Antibody Fv variants against a bacterial HicA family toxin

Target, a HicA family toxin from a type II toxin-antitoxin system: MRMPRDISGSELTKLLNKFGYVSIRQTGSHIRLTTQQNGEHSITIPYHNPLRVGTLSAILADVANHLGFTKDELMRKLFEE

Starting Fv: VH: QVQLVQSGAEVKKPGASVKVSCKASGYTFTDYAIHWVRQAPGQGLEWMGYIFPLIAAFKYNEKFRGKATMTSDTSASTAYMELSSLRSDDTAVYYCARVDVESRYAEYWGQGTTVTVSS VL: DIVMTQSPSTLSASVGDRVTITCKASQDIYDFLAWYQQKPGKAPKLLISDASTLQSGVPSRFSGSGSGTEFTLTISSLQPDDFATYFCQQILRGPYTFGQGTKLEIK

Structure prediction before any mutation:
């Protein structure tokens, strides 16, 4: 599966809810997400604008690392299911 | 030339705290995670946790939750690890290492900071 | 936690020998394994990533193999510079545990 283009932090936030990520704080431009699935993990991401490909890739890699998936496995779970 | 330079050796009494610094250069500090690894005298390597400044992510090895606090100062390109309520078995060399979150292995390491806890 | 078990703990060998160090994971880690070399008083040095990928600048006498739960690091013809302690690390998911190490000593 290819890396999606033009996905925003808000769209990614909705998709990450599948793995228990919920908002615990939002500034005007960023949102802090936390999950308890596979232990506590928190991330802060840009919320409104489409994510740069490098930033999206890093977010997906870090989330995959936490959940115990490859990045490709996580992408399939988020964008195909 | 990626470089991680750690603060100097520390000698502390039981009950004190210590803050170890890891100053990064030669790359964009926020693009990589900083992992912390300890090595007690004559012992193996033990992973302690990481911080990823780009997205303010961190994860601790549960063994060190409450003992270690990992922070960073992006403007100074520096990661910190503070150890609290020091005991003699906290005596170790503490390393920082730069890790690409996609590849996950530690290619660049700091020189290590020796923390000695004795009365 | 994924437990990494190395064997042997200490290995004595002579220059020119072929040596093999093994690393066993308590659960399937696919090829998410790294090997490091550490000399006394120095930070670890990455040798091999992804079980078998030799890092830039590492001599070709080093090789890694394995997948799943069993992995090996091989030095085909031991050189004086290779006497050190070797660690495996699983890099699948945190905590990113290391093996206990293998000290390679001159016979």
């Amino acid at each position: 599966m290819r890396m999606p283009r033009d996905i925003s932090g808000s769209e990614l936030t909705k998709l990450l809810n599948k793995f228990g990520y919920v908002s615990i704080r939002q500034t005007g431009s960023h949102i802090r997400l936390t999950t308890q699935q596979n232990g506590e993990h928190s991330i802060t991401i840009p919320y409104h604008n489409p994510l740069r490909v490098g930033t999206l890739s890093a977010i997906l890699a870090d989330v995959a690392n936490h959940l115990g998936f490859t990045k490709d496995e996580l992408m399939r779970k988020l964008f195909e299911e | 030339q990626v470089q991680l330079v750690q603060s100097g050796a520390e000698v502390k009494k039981p009950g004190a705290s210590v803050k170890v610094s890891c100053k990064a250069s030669g790359y964009t500090f926020t693009d990589y995670a900083i992992h912390w690894v300890r090595q007690a005298p004559g012992q193996g390597l033990e992973w302690m946790g990481y911080i990823f400044p780009l997205i303010a992510a961190f994860k601790y090895n549960e063994k060190f939750r409450g003992k270690a606090t990992m922070t960073s100062d992006t403007s100074a390109s520096t990661a910190y690890m503070e150890l609290s309520s020091l005991r003699s078995d906290d005596t170790a060399v503490y390393y920082c290492a730069r890790v690409d979150v996609e590849s996950r292995y530690a290619e660049y390491w700091g020189q290590g900071t020796t923390v000695t806890v004795s009365s | 936690d994924i437990v990494m078990t190395q064997s042997p703990s200490t290995l004595s060998a002579s220059v020119g020998d072929r040596v093999t160090i093994t690393c066993k994971a308590s659960q399937d880690i696919y090829d998410f394994l790294a090997w490091y070399q550490q000399k006394p008083g120095k930070a670890p040095k990455l040798l091999i990533s992804d079980a078998s990928t030799l890092q830039s600048g590492v001599p070709s006498r080093f090789s890694g193999s394995g997948s799943g739960t069993e992995f090996t690091l091989t030095i085909s013809s031991l050189q004086p510079d290779d006497f050190a302690t070797y660690f495996c690390q699983q890099i699948l998911r945190g905590p990113y545990t290391f093996g206990q190490g293998t000290k390679l000593e001159i016979k």

Binder residues carry H: for the heavy chain or L: for the light chain, and residues without a prefix belong to the target. Numbering is sequential along each chain, not by an antibody scheme. All structures and binding outcomes here are computer predictions, not measurements.

The site includes a helical face from S57 to L67, strand residues R32 and H41 to T44, loop residues N38 and E40, and the stretch from G68 to K71. In the starting Fv, CDR-H2 spans the strands and the helix around D62, while CDR-H3 reaches S57, A61, N65, F69 and K71. The light chain rests against G68 and T70. Each round mutates the current lead, which at first is this Fv.

Round 1. H:E102V, in CDR-H3, is predicted to impair binding. The glutamate hydrogen-bonds to S57 and forms a salt bridge with K71, whereas the valine variant cannot be placed reliably on the target. Valine can make neither interaction, which probably explains the loss. The starting Fv remains the lead.

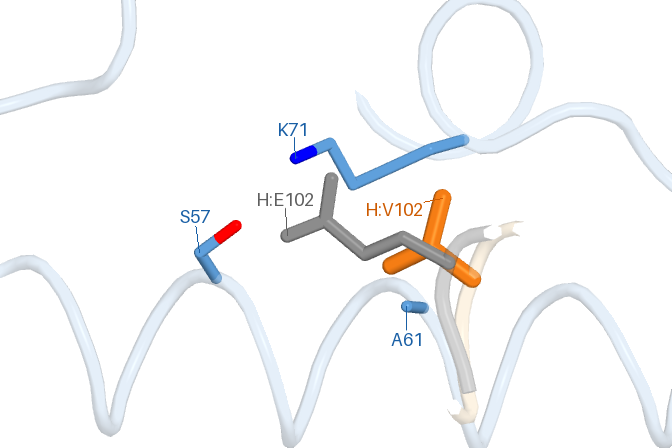
H:E102V overlaid on the lead's pose near S57, A61 and K71, with the old side chain gray, the new one orange and target residues blue. Here and below, any dashes link polar atoms that lie close in one sampled model; the description keeps to bonds found in a majority of the models.

Round 2. With L:Y96F, in CDR-L3, the modelled interface improves greatly. Tyrosine only grazes N65, but phenylalanine packs against it. Elsewhere, H:F58 gains packing and a backbone hydrogen bond with S42, and H:K59 now packs against H66. Removing the hydroxyl plausibly lets the ring, and the Fv with it, settle more snugly. This variant becomes the current lead.

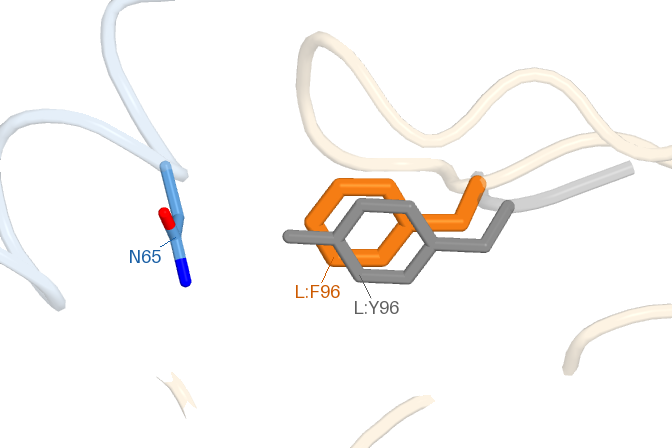
L:Y96F beside target N65.

Round 3. H:F58Y, in CDR-H2, leaves predicted binding about the same. Phenylalanine lies against R32 and S42 and pairs its backbone with that of S42, while tyrosine keeps only the S42 packing. The lost contacts seem to matter little, and the mutation is not kept.

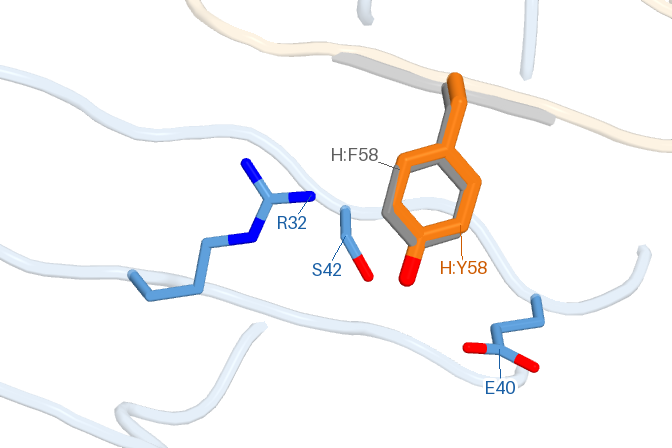
H:F58Y with target R32, E40 and S42.

Round 4. Combining H:L54I in CDR-H2 with L:F32N in CDR-L1 gives a far poorer predicted binder. Isoleucine packs against A58, which leucine only brushes, but asparagine gives up the aromatic ring's contact with T70. Packing also disappears between H:K59 and H66, H:E102 and A61, and L:L92 and G68. Losing the ring may loosen the wider interface, though neither mutation is tested alone. Both are dropped.

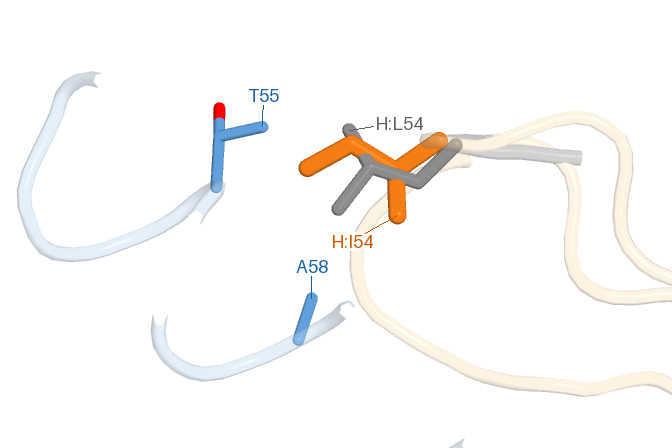
H:L54I next to target T55 and A58.

Round 5. H:A57H in CDR-H2, together with H:E102Q, is predicted to weaken binding severely. In the lead, the alanine sits in light contact with R32, H41, S42, I43 and D62, and the glutamate engages S57, A61 and K71. The variant has no dependable binding pose. Histidine may crowd a tight spot and neutral glutamine cannot keep the salt bridge, so either could be responsible.

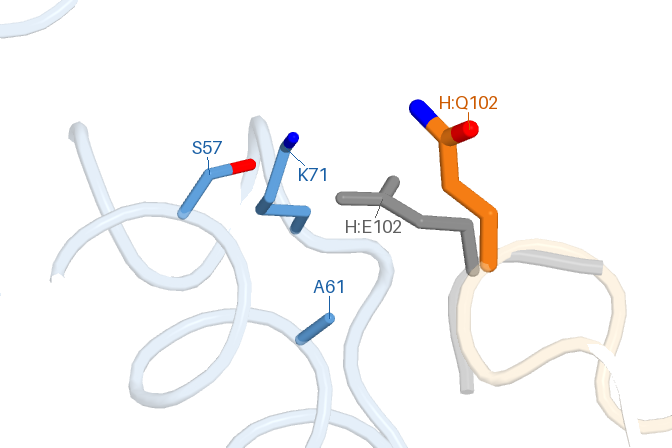
H:E102Q superposed on the lead's pose, with target S57, A61 and K71.

Round 6. H:A57S paired with L:L92N, in CDR-L3, makes little difference to predicted binding. Serine packs against I43 and hydrogen-bonds to D62, firming up the alanine's faint contacts, and H:V101 gains contact with A58. Meanwhile, asparagine loses the leucine's packing on G68, H:F58 lets go of S42, and H:E102 stops packing against K71. Gains and losses may cancel, and the lead is unchanged.

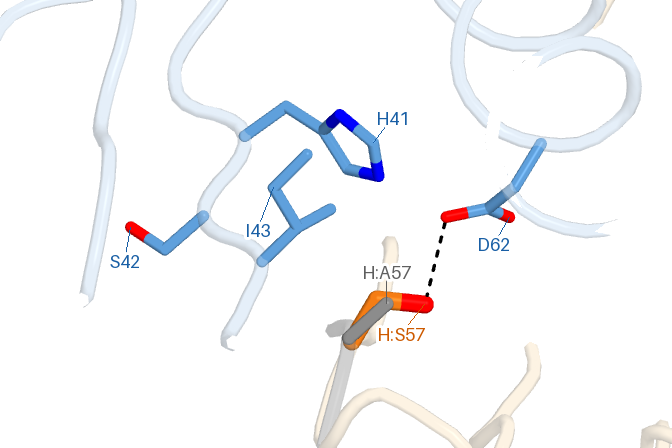
H:A57S among target H41, S42, I43 and D62.

Round 7. With H:L54V and the CDR-L3 mutation L:R93N, the Fv is much less likely to bind, by the model. The leucine hardly reaches A58, but the arginine lies across N38, L67 and G68. No reliable complex emerges for the variant. Asparagine may be too short to cover that patch, although the valine could also contribute.

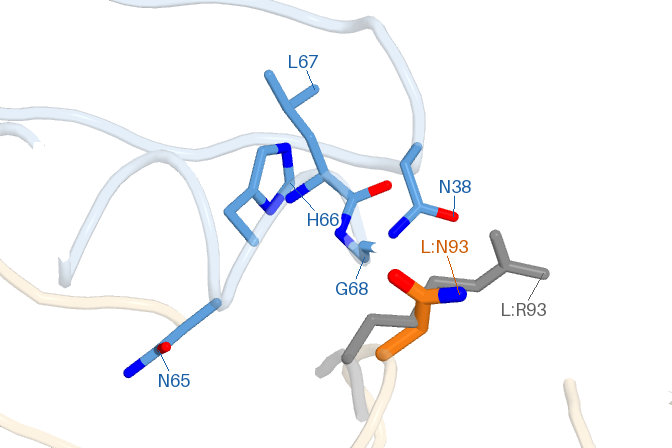
L:R93N laid onto the lead's pose near target N38, L67 and G68.

Round 8. H:I55T, in CDR-H2, is predicted to impair binding sharply. Isoleucine nestles against I43, I59 and D62 while its backbone hydrogen-bonds to that of T44. With threonine, the Fv's placement becomes uncertain. Both side chains are beta-branched, so the likely problem is putting a smaller, more polar one against two hydrophobic target residues.

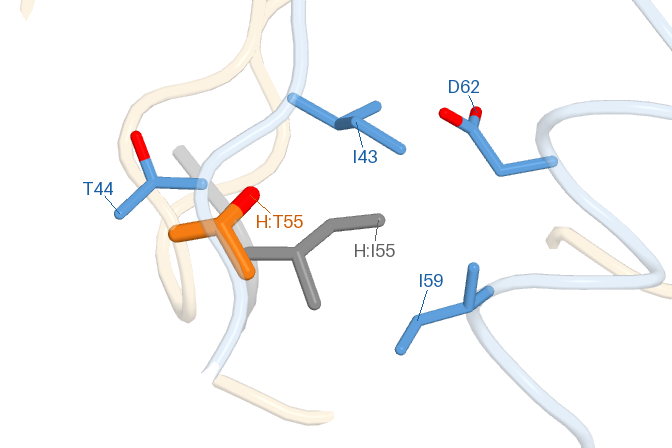
H:I55T overlaid on the lead's pose, with target I43, T44, I59 and D62.

Round 9. H:F52S in CDR-H2 plus L:F96L yields a much poorer predicted binder. The heavy-chain ring covers A58 and D62, and the light-chain ring covers N65. Without them the model finds no convincing arrangement. Loss of broad aromatic contact along the helix is a reasonable explanation, but the two effects cannot be separated.

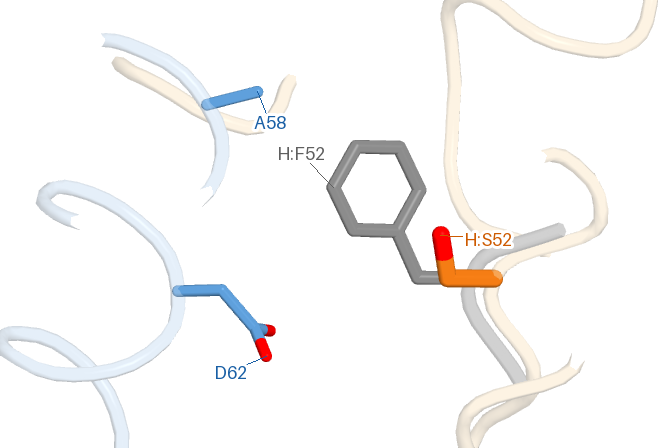
H:F52S superposed on the lead's pose beside target A58 and D62.

Round 10. H:R104Y, in CDR-H3, is predicted to weaken binding greatly. Arginine packs against N65 and hydrogen-bonds to both N65 and the F69 backbone, while the tyrosine variant cannot be positioned with confidence. A rigid ring with one hydroxyl probably cannot stand in for a flexible side chain tipped with several hydrogen-bond donors.

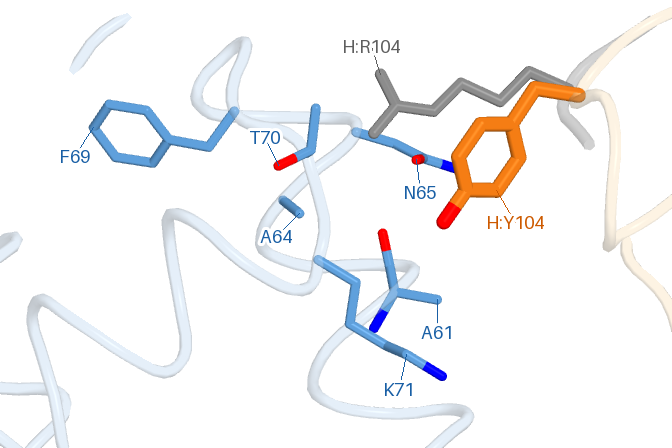
H:R104Y laid onto the lead's pose, with target residues including A64, N65 and F69.

Round 11. H:A57R with L:L92V leaves the Fv far less likely to bind, by the model. The lead has a small alanine between the strands and D62, and a leucine against G68. The variant's pose is unresolved. Arginine may be too bulky here, as suspected for histidine in round 5, but both are tested alongside a second mutation, so the size limit is tentative.

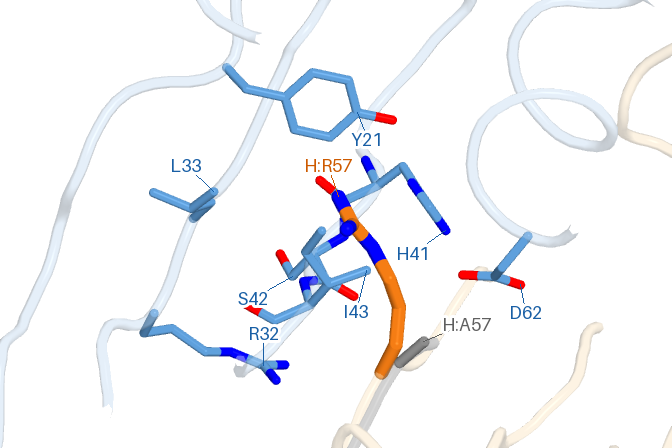
H:A57R overlaid on the lead's pose near target R32, H41, S42, I43 and D62.

Round 12. On making H:Y50R, in CDR-H2, the modelled interface deteriorates badly. Tyrosine hydrogen-bonds to H41 and D62 and packs against D62. Arginine forms a salt bridge with D62 and bonds to its backbone, but the H41 bond and ring packing vanish, as does the packing of H:E102 on K71. Complementary charge apparently does not make up for the tyrosine's fit.

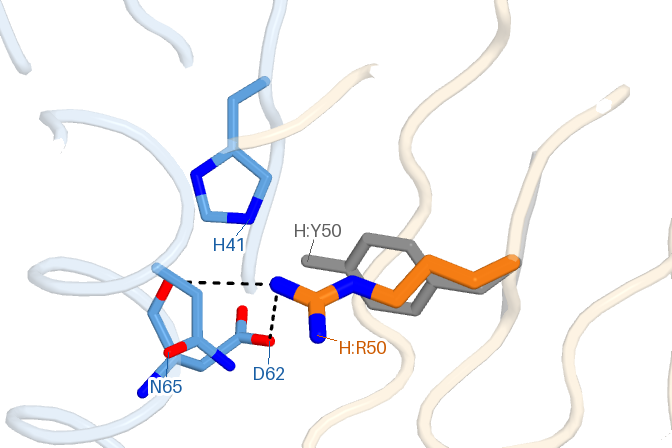
H:Y50R with target H41, D62 and N65.

Round 13. The H:R104H variant is a far poorer predicted binder. The arginine's bonds to N65 and F69 give way to a complex the model cannot settle. Histidine, like tyrosine, can hydrogen-bond, so the two results suggest that this position depends on arginine's reach, charge or donor geometry. The lead still carries only L:Y96F.

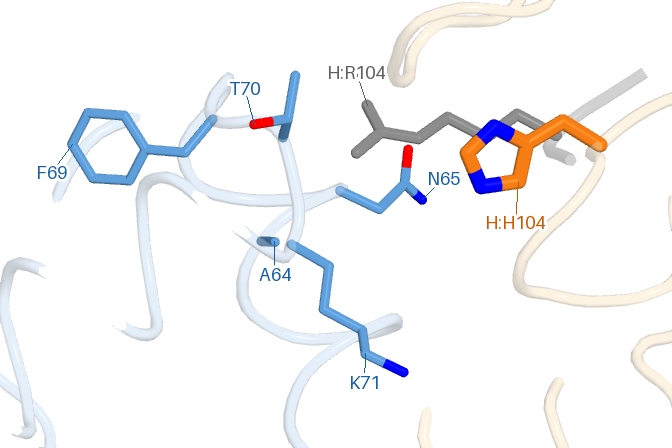
H:R104H superposed on the lead's pose near target N65, F69 and K71.

Round 14. L:R93K and L:G94T, neighbors in CDR-L3, are together predicted to strengthen binding. Lysine preserves the arginine's packing on N38, L67 and G68. Threonine keeps the glycine's backbone hydrogen bonds to N38 and N65 and adds a hydrogen bond to H66. That addition is a plausible cause, though neither mutation is isolated. Both go into the current lead.

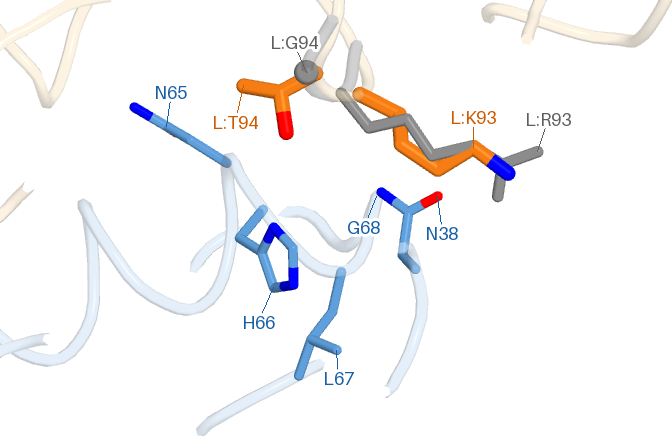
L:R93K and L:G94T with target N38 and N65 to G68.

Round 15. H:L54Q is predicted to impair binding. Leucine skims A58, and glutamine makes similarly faint contact with G54, T55 and A58. These contacts do not explain the decline. Leucine stays.

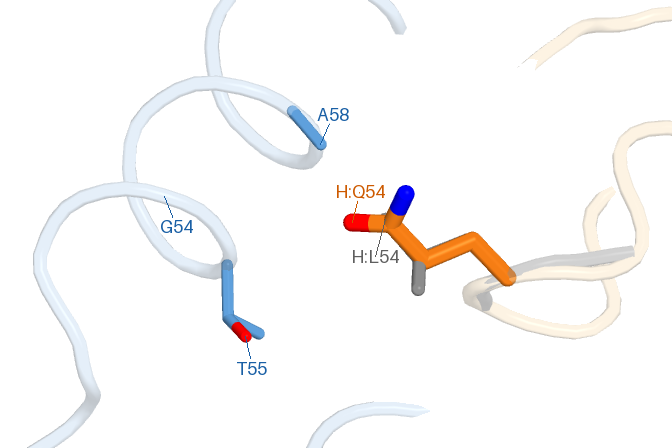
H:L54Q near target G54, T55 and A58.

Round 16. H:S103K, in CDR-H3, gives a better predicted binder. Neither serine nor lysine touches the target consistently, so direct contacts offer no explanation. An effect on loop shape or overall charge is possible but speculative. The mutation joins the current lead.

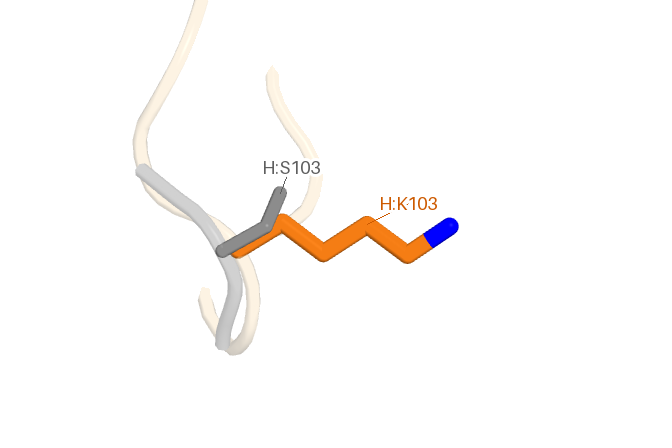
H:S103K, with no target residue close enough to draw.

Round 17. After L:T94N, predicted binding is essentially unchanged. Asparagine retains the backbone bonds to N38 and N65 but packs against H66 instead of hydrogen-bonding to it, and framework residue H:R65 loses its packing on E40. The H66 hydrogen bond therefore looks replaceable, which cautions against crediting it alone for round 14. Threonine is retained.

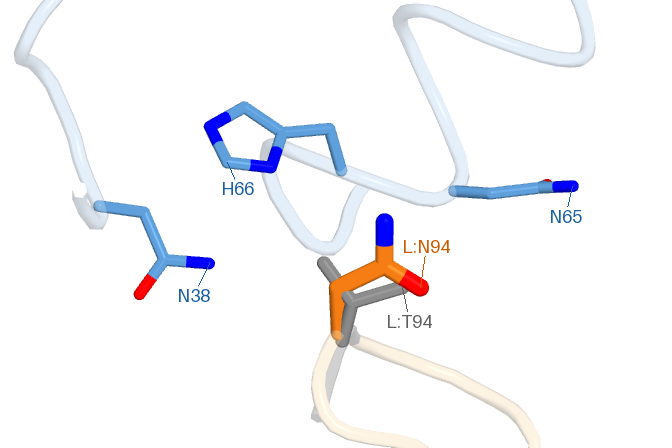
L:T94N with target N38, N65 and H66.

The best design overall is the lead from round 16, carrying H:S103K, L:R93K, L:G94T and L:Y96F. It is a far better predicted binder than the start, and its interface is modelled with confidence.

Final Fv: VH: QVQLVQSGAEVKKPGASVKVSCKASGYTFTDYAIHWVRQAPGQGLEWMGYIFPLIAAFKYNEKFRGKATMTSDTSASTAYMELSSLRSDDTAVYYCARVDVEKRYAEYWGQGTTVTVSS VL: DIVMTQSPSTLSASVGDRVTITCKASQDIYDFLAWYQQKPGKAPKLLISDASTLQSGVPSRFSGSGSGTEFTLTISSLQPDDFATYFCQQILKTPFTFGQGTKLEIK

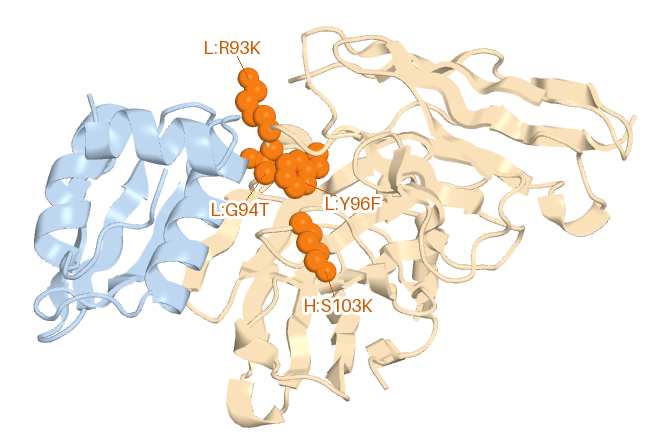
The whole final complex, with the target pale blue, the binder pale orange and side chains that differ from the start as orange spheres.

So what does this target want? In CDR-H2, the predictions favor tyrosine at H:50 to bond with H41 and D62, and hydrophobic isoleucine at H:55 against I43 and I59. In CDR-H3, they favor glutamate at H:102 for S57 and K71, and arginine at H:104 for N65 and the F69 backbone. Lysine at H:103 and leucine at H:54 are also preferred, for reasons the contacts do not reveal.

On the light chain, the model favors phenylalanine at L:96 against N65, a long basic side chain at L:93 across N38, L67 and G68, and threonine or asparagine at L:94 beside H66. Aromatic rings at H:52 and L:32 look worth keeping, although the evidence for these, as for L:93, comes only from paired mutations.

The predictions argue against shrinking H:55 to a polar residue, removing the charge at H:102, replacing H:R104 with a ring, or trading H:Y50 for a salt bridge. H:57 is probably best kept as small as alanine or serine.